# Editing a minibinder against Expansin B2

The surface that this binder covers on Expansin B2, a protein from lamiid plants, is built mostly of beta strands, bordered by loops and a short helix. It offers exposed backbone for hydrogen bonding, along with a mixture of hydrophobic, polar and charged side chains. The binder is a 64-residue miniprotein that meets this surface with three strands, their neighbouring loops and a helix.

Target sequence: MFFQVRCTENPSCSGNPITVTITDECPGACNNDAIHFDLSGKAFGYLAKPGQADALRKAGRINIQYQRVRCFYKTTITFKIDKGSNPFYLAFAIENLNGDGDLGLVELLPSNSKKWLRMQQSFGATWKTGIPSGTQGPYSVRITTIESKKSVLANNVIPANWKPGNHYYSGVNIPN

Starting binder sequence: MRRYRPIGDRWYPITLSPGSSRGVWVLRLAETDDDDDDDLVFPLAIAAPSPEAAREFLERLRAL

Here is the predicted structure of the unmutated complex.
Amino acid sequence: MFFQVRCTENPSCSGNPITVTITDECPGACNNDAIHFDLSGKAFGYLAKPGQADALRKAGRINIQYQRVRCFYKTTITFKIDKGSNPFYLAFAIENLNGDGDLGLVELLPSNSKKWLRMQQSFGATWKTGIPSGTQGPYSVRITTIESKKSVLANNVIPANWKPGNHYYSGVNIPN
Amino acid sequence: MRRYRPIGDRWYPITLSPGSSRGVWVLRLAETDDDDDDDLVFPLAIAAPSPEAAREFLERLRAL
Repeated sequence: MFFQVRCTENPSCSGNPITVTITDECPGACNNDAIHFDLSGKAFGYLAKPGQADALRKAGRINIQYQRVRCFYKTTITFKIDKGSNPFYLAFAIENLNGDGDLGLVELLPSNSKKWLRMQQSFGATWKTGIPSGTQGPYSVRITTIESKKSVLANNVIPANWKPGNHYYSGVNIPN
Repeated sequence: MRRYRPIGDRWYPITLSPGSSRGVWVLRLAETDDDDDDDLVFPLAIAAPSPEAAREFLERLRAL
């Protein structure tokens, strides 16, 4: 999910929005606080007037506004294989996806099967599944969005000899 | 050129902290020198009292 965020209440705020995406699981502070957003000090400073980023950071927790947005990429959907993946466990991040960035269904098709495996989402843009013994690549990936219910097929995008940490390009994207 | 379009017409209030730096990265959608800062996309963390509260909040965000 993509958002624009802006700060207008603090004197150091510029009022100019910045673009953000939800990528992280709850940090250690999540267990003790009311729901709020958290940004790195660098990103937080982009909400300030020129030369006033340090003053804004010193204010600490501030009131902001957010708005959900769609994004439009010039590139194709990219699958970044998680470094923790192995022949029995496949995880990847989905990058450069057009639209709202909110996926409802991610499915994996082994080359030696007619049955699509439903992948589980980790918190953020990472998707994971166990791989049954005897399963063979290359793998196809099918992605379906939650709200628009648009689907895209990345046919045989993950080769049989895939490696942890590699990137694979699909040549497709969701239409604008 | 990257484009962003609003979903709906409303801005919603929330609090924002300058986070712990743990696991928070600056993402760039295009790795180009001299990028327009308008192309920067920053990683956002959801802080919530539990993982269940975080998931419930994400469902509410999807309804926007």

All structures and binding outcomes described here are computed rather than measured. Each variant is made from the current lead, the best design up to that point, and is compared with it. The starting binder is the first lead.

## Variant 1: T15I

Relative to the current lead, T15I gives a predicted binder of about equal strength. Binder T15, in the second strand, forms a backbone hydrogen bond with target F37 and rests against target R61. Isoleucine keeps both and also reaches target H36. Both side chains are beta-branched and suit a strand, which may explain the tolerance. The edit is not kept.

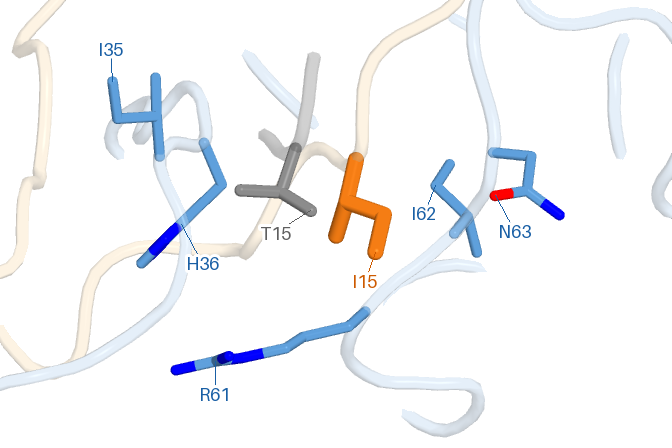
Binder edit T15I beside target H36 and R61, with the old side chain gray, the new one orange and target residues blue. Each close-up shows one of several predicted models, with close polar atoms joined by dashes; the description keeps to bonds found in a majority of the models.

## Variant 2: P18I

The thing to know about P18I is that it leaves the predicted interaction essentially alone. Binder P18 ends the second strand, against target F44 and G60. Isoleucine retains these neighbours, adds target R57 and forms a backbone hydrogen bond with G60; unlike proline, it has an amide hydrogen to donate. Small gains appear elsewhere, while binder A48 loses its backbone bond to target N31. The new contacts bring no clear advantage, and the lead stands.

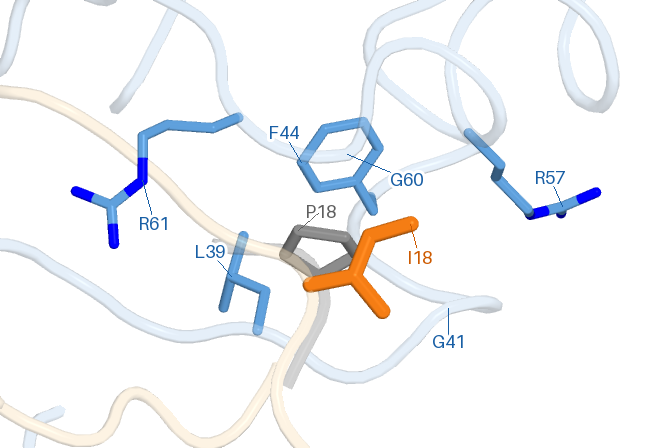
Binder edit P18I with target F44, R57 and G60.

## Variant 3: I14L and L44Y

Predicted affinity after I14L and L44Y is greatly reduced. In the lead, binder I14 lies against target H36, F37, I64 and Y66, while binder L44, in the third strand, sits among target V20, I22, F37 and L39. The variant cannot be placed reliably on the target, so its contacts are unknown. Tyrosine may be too large and polar for that hydrophobic site, or leucine may fit position 14 poorly. The effects cannot be separated, and both edits are dropped.

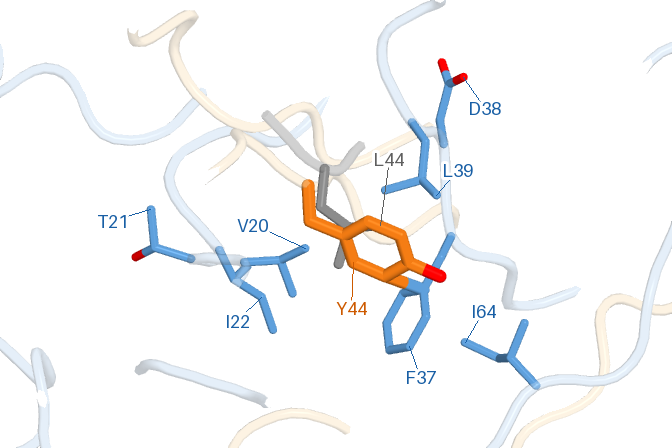
Binder edit L44Y among target V20, I22, F37 and L39.

## Variant 4: Y12H

Compared with the current lead, Y12H makes a far poorer predicted binder. Binder Y12, in the second strand, pairs with the backbone of target Y66 and lies against that residue. Histidine does the same, and little shifts elsewhere, so the contacts do not explain the large loss. Possibly the smaller, more polar ring is a weaker partner for the target's tyrosine. The lead keeps Y12.

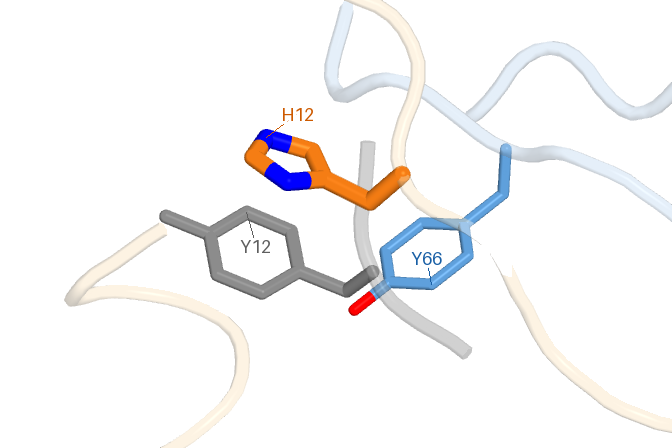
Binder edit Y12H next to target Y66.

## Variant 5: P13G and I46K

Together, P13G and I46K severely weaken the modelled interaction. Binder P13 only grazes target I64 and Y66, whereas binder I46, in the third strand, presses against target I22 and F37. No dependable arrangement emerges for the variant. Lysine would bring a charge to a hydrophobic patch, and glycine could loosen the second strand. Either might be responsible, and neither is kept.

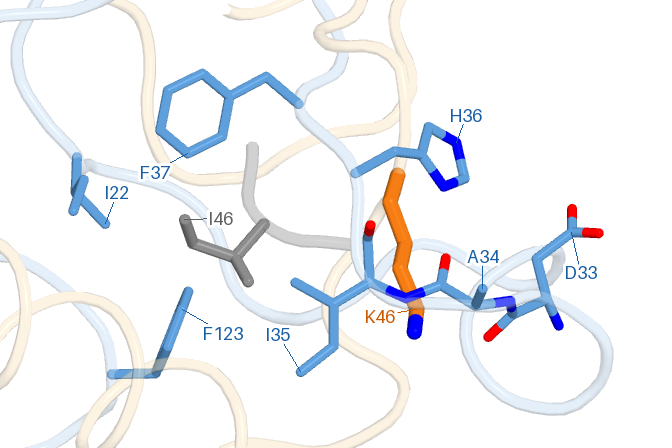
Binder edit I46K near target I22 and F37, with the variant laid onto the earlier design's pose.

## Variant 6: L27Q

Predicted affinity after L27Q is improved. Binder L27, in a long loop, makes only glancing contact with target T21. Glutamine instead brushes target Y73, E95 and N96, a more polar neighbourhood that plausibly suits its amide. Elsewhere, the backbone of binder G8 gains a hydrogen bond to target Q67, and contacts with target S40, P27 and N31 are lost.

Such light contacts do not fully explain the gain, which may come from removing a hydrophobic side chain and letting the loop settle differently. This variant becomes the current lead.

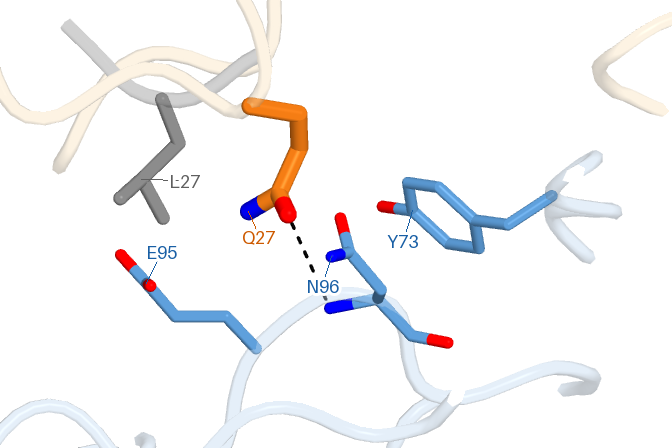
Binder edit L27Q near target Y73, E95 and N96, with the earlier binder laid onto the variant's pose.

## Variant 7: L40P

Relative to the current lead, L40P yields a roughly equivalent predicted binder. Binder L40, in the loop before the third strand, leans on target Y46. Proline gives up that contact and only skims target T19, which suggests that the leucine contributes little here. The edit is not carried forward.

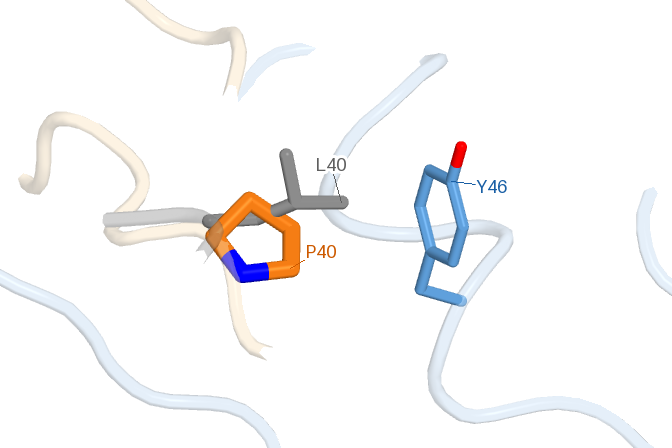
Binder edit L40P with target Y46.

## Variant 8: Y4T and Q27R

The pair Y4T and Q27R leaves the computed interaction much as it is. In the first strand, binder Y4 touches target Q4 and V69; threonine keeps the V69 contact and hydrogen bonds to Q4. Arginine at binder position 27 finds no lasting partner on the target. This fits the idea that L27Q helps mainly by removing leucine, although the paired edits could mask each other. Neither is kept.

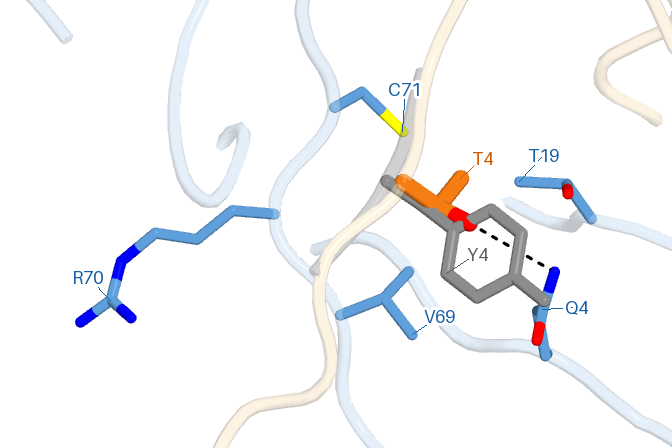
Binder edit Y4T beside target Q4, T19 and V69.

## Variant 9: P18A and A30G

Expected affinity after P18A and A30G is improved. Alanine at binder position 18 keeps proline's contact with target F44 and gains a backbone hydrogen bond to target G60. In the long loop, binder A30 has no persistent contact, while glycine lightly touches target K74. Binder R3 also meets K74, binder T15 reaches target H36, and the side chain of binder S17 bonds to the backbone of target F37.

Better strand pairing and a more flexible loop are both plausible causes. P18I forms the same G60 bond without a benefit, however, so that bond alone is an unconvincing explanation. Both edits join L27Q in the current lead.

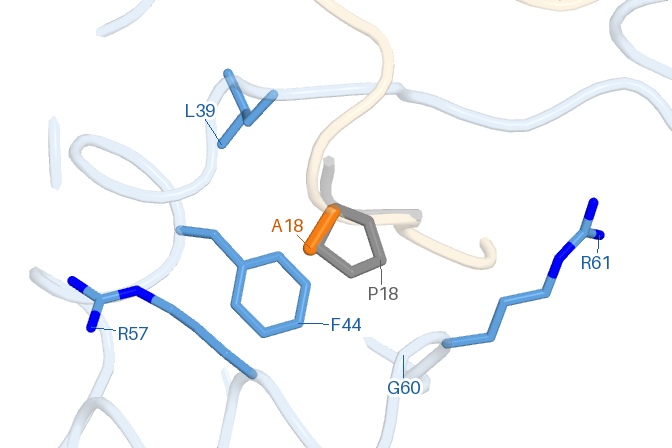
Binder edit P18A with target F44, R57 and G60.

## Variant 10: R5E and V26L

Against the current lead, R5E and V26L give a binder of similar predicted strength. Binder R5, in the first strand, pairs with the backbone of target R70 and touches target F72. Glutamate preserves both and adds a salt bridge to R70. Binder loop position 26 has no stable target contact as either valine or leucine. Binder R3 and Y4 lose interactions with target K74 and Q4, respectively, perhaps offsetting the bridge. The lead is unchanged.

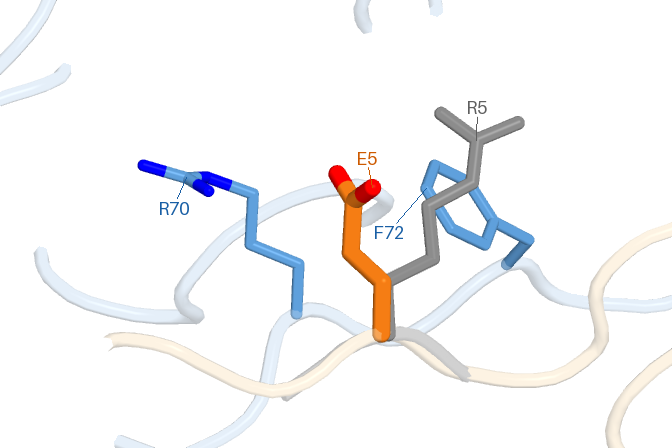
Binder edit R5E beside target R70 and F72.

## Variant 11: L44V and I46Y

The thing to know about L44V with I46Y is that it weakens the predicted interaction. Valine retains the hydrophobic neighbours of binder L44 and also lies against target T21. Tyrosine keeps target I22 and F37, but trades target F123 for the acidic D24 and E25. Backbone pairing survives at both positions, while binder L58 loses target M1.

Valine may fill its site less completely, or tyrosine may fit less snugly than isoleucine. Neither can be blamed alone, and both are discarded.

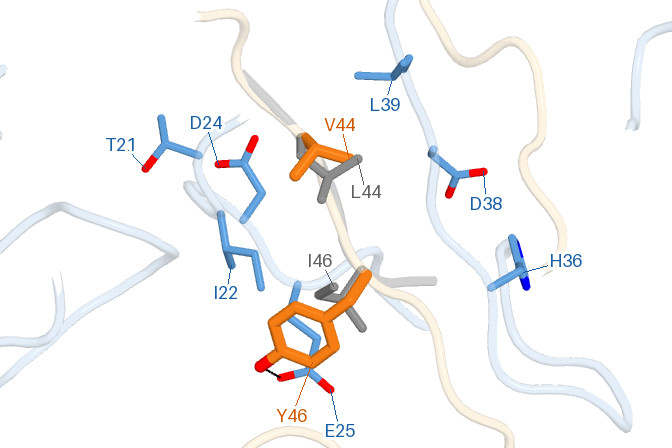
Binder edits L44V and I46Y near target T21, I22, D24, E25 and L39.

## Variant 12: A18V and D37P

Modelled affinity after A18V and D37P is about the same. Valine preserves the contact of binder A18 with target F44 and its backbone bond to target G60. In the loop, proline rests against target Y46, as binder D37 does. Contacts with target K74 and E25 appear elsewhere, and binder L40 loses Y46. Both edited positions seem accommodating, but neither edit is kept.

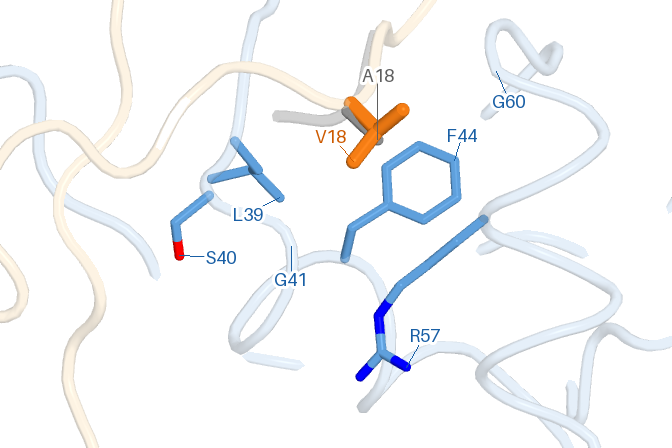
Binder edit A18V with target F44, R57 and G60.

## Variant 13: P6M and W11Q

Relative to the current lead, P6M and W11Q make a much poorer predicted binder. Binder P6 ends the first strand against target Q67, and binder W11, in the following loop, spreads across target Q4, V5, R6, Q65, Y66 and Q67. The variant's position on the target is too uncertain to assign contacts. Glutamine probably cannot replace tryptophan's broad ring, but losing proline could also disturb the turn. The lead retains both original residues.

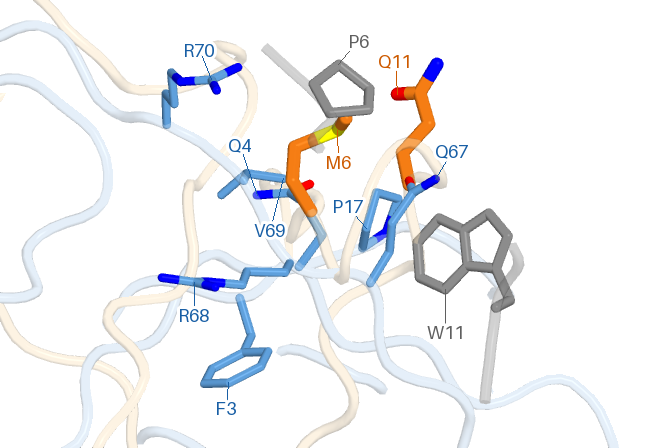
Binder edits W11Q and P6M near target Q4, Q67 and V69, with the variant laid onto the earlier design's pose.

## Variant 14: L44K

On its own, L44K sharply weakens the predicted interaction. Like binder L44, lysine lies among target V20, I22, F37 and L39 and pairs with the backbone of target T21 and T23. Elsewhere, binder I46 loses target F123, and binder W25 loses target K80.

The likely cost is placing a charge among hydrophobic side chains with no salt bridge to compensate. A residue can touch all the same neighbours and still be chemically unsuited to them. The lead keeps L44.

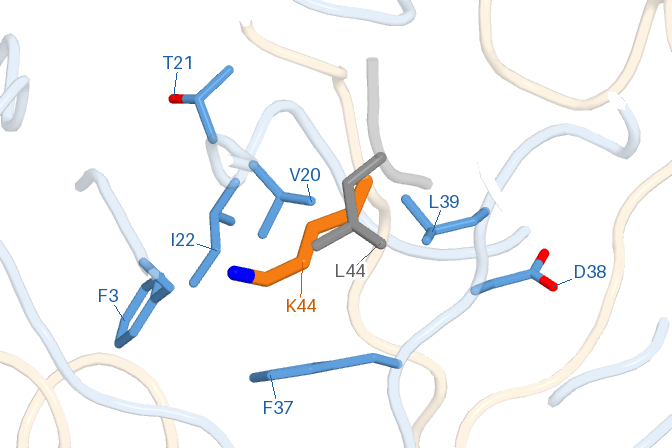
Binder edit L44K among target V20, I22, F37 and L39.

## Variant 15: R5G and Y12F

Computed affinity after R5G and Y12F is reduced. Glycine at binder position 5 keeps the backbone bond to target R70 but loses target F72. Phenylalanine at binder position 12 preserves tyrosine's interactions with target Y66. Contacts with target K74 and K80 also disappear. Glycine may destabilize the first strand, or the tyrosine hydroxyl may matter in a way the contacts do not reveal. Both edits are dropped.

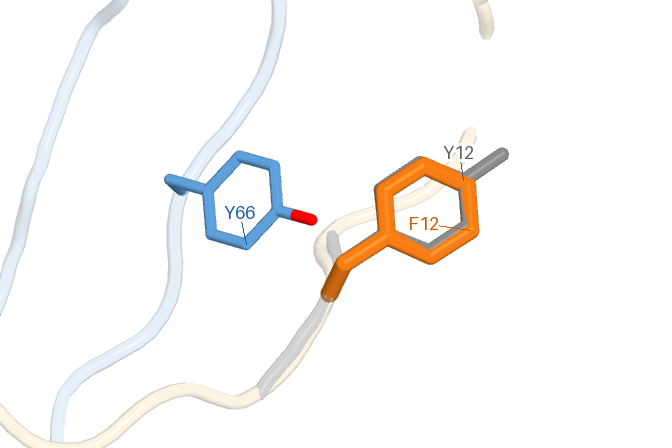
Binder edit Y12F next to target Y66.

## Variant 16: S17Q and R62Y

Compared with the current lead, S17Q and R62Y produce a poorer predicted binder. The small hydroxyl side chain of binder S17, in the second strand, hydrogen bonds to target H36, D38 and the backbone of F37. Glutamine keeps the strand pairing but exchanges this network for a bond to target R61.

In the helix, binder R62 forms a salt bridge with target D102 and touches target M1 and I146. Tyrosine keeps M1 and a backbone bond to target R68, but loses D102 and I146. Either set of losses could account for the result, and neither edit is kept.

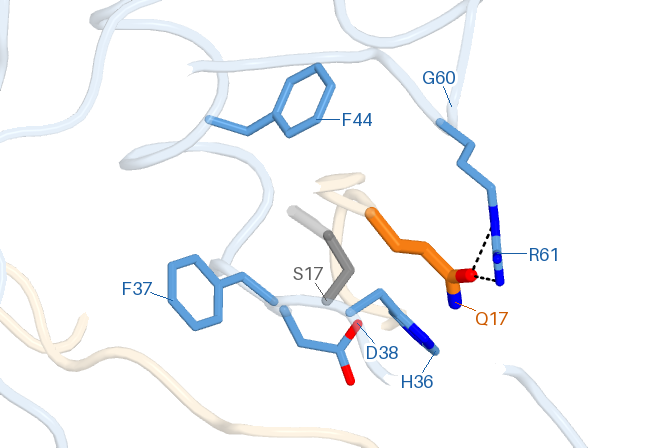
Binder edit S17Q with target H36, F37, D38 and R61.

## Variant 17: R5E

Taken alone, R5E leaves the predicted interaction about where it is. Glutamate again keeps arginine's backbone bond to target R70 and contact with target F72, and adds a salt bridge to R70. Binder Y4 again loses its hydrogen bond to target Q4. That loss, or the cost of drawing charged groups away from water, may cancel the bridge's benefit. The lead stands.

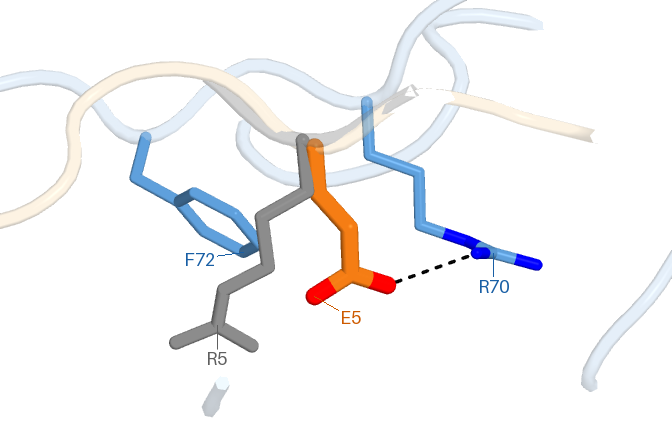
Binder edit R5E with target R70 and F72.

## The resulting design

The best design overall is variant 9, which carries L27Q, P18A and A30G. It is predicted to bind better than the starting binder, and its interface is modelled with confidence.

Final binder sequence: MRRYRPIGDRWYPITLSAGSSRGVWVQRLGETDDDDDDDLVFPLAIAAPSPEAAREFLERLRAL

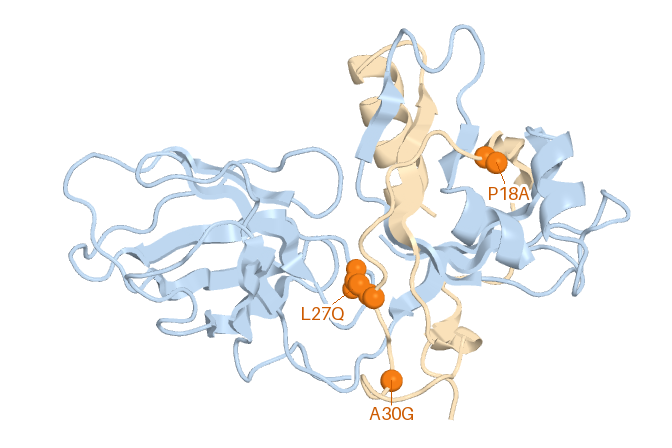
The whole final complex, with the target pale blue, the binder pale orange and the side chains that differ from the start as orange spheres.

## What this target wants from a binder

The predictions favor a binder whose strands pair with the target's backbone and cover the hydrophobic patch formed by target V20, I22, F37, L39 and I64. Binder I14, L16, L44 and I46 supply the aliphatic side chains. Position 44 gives the clearest evidence against a charge there, while I14 and I46 are tested only in paired edits and L16 is untested. Beside this patch, binder position 12 strongly favors tyrosine over histidine against target Y66.

Paired edits suggest, less firmly, keeping the broad ring of binder W11, the small hydroxyl side chain of binder S17 near target H36 and D38, and the positive charge of binder R62 opposite target D102. In the binder's long loop, the predictions favor polar glutamine over leucine at position 27, and they favor glycine at 30 together with alanine at strand position 18.

Binder positions 4, 15, 18, 26, 37 and 40 tolerate the substitutions tried, and position 5 accepts either charge, so an extra contact or salt bridge need not raise predicted affinity. The edits to avoid are those that bring charge into the hydrophobic patch or swap binder Y12 for histidine. Bulky rings in that patch, glycine in the strands and removal of binder P6 or P13 also call for caution, since each appears only in variants predicted to bind more weakly.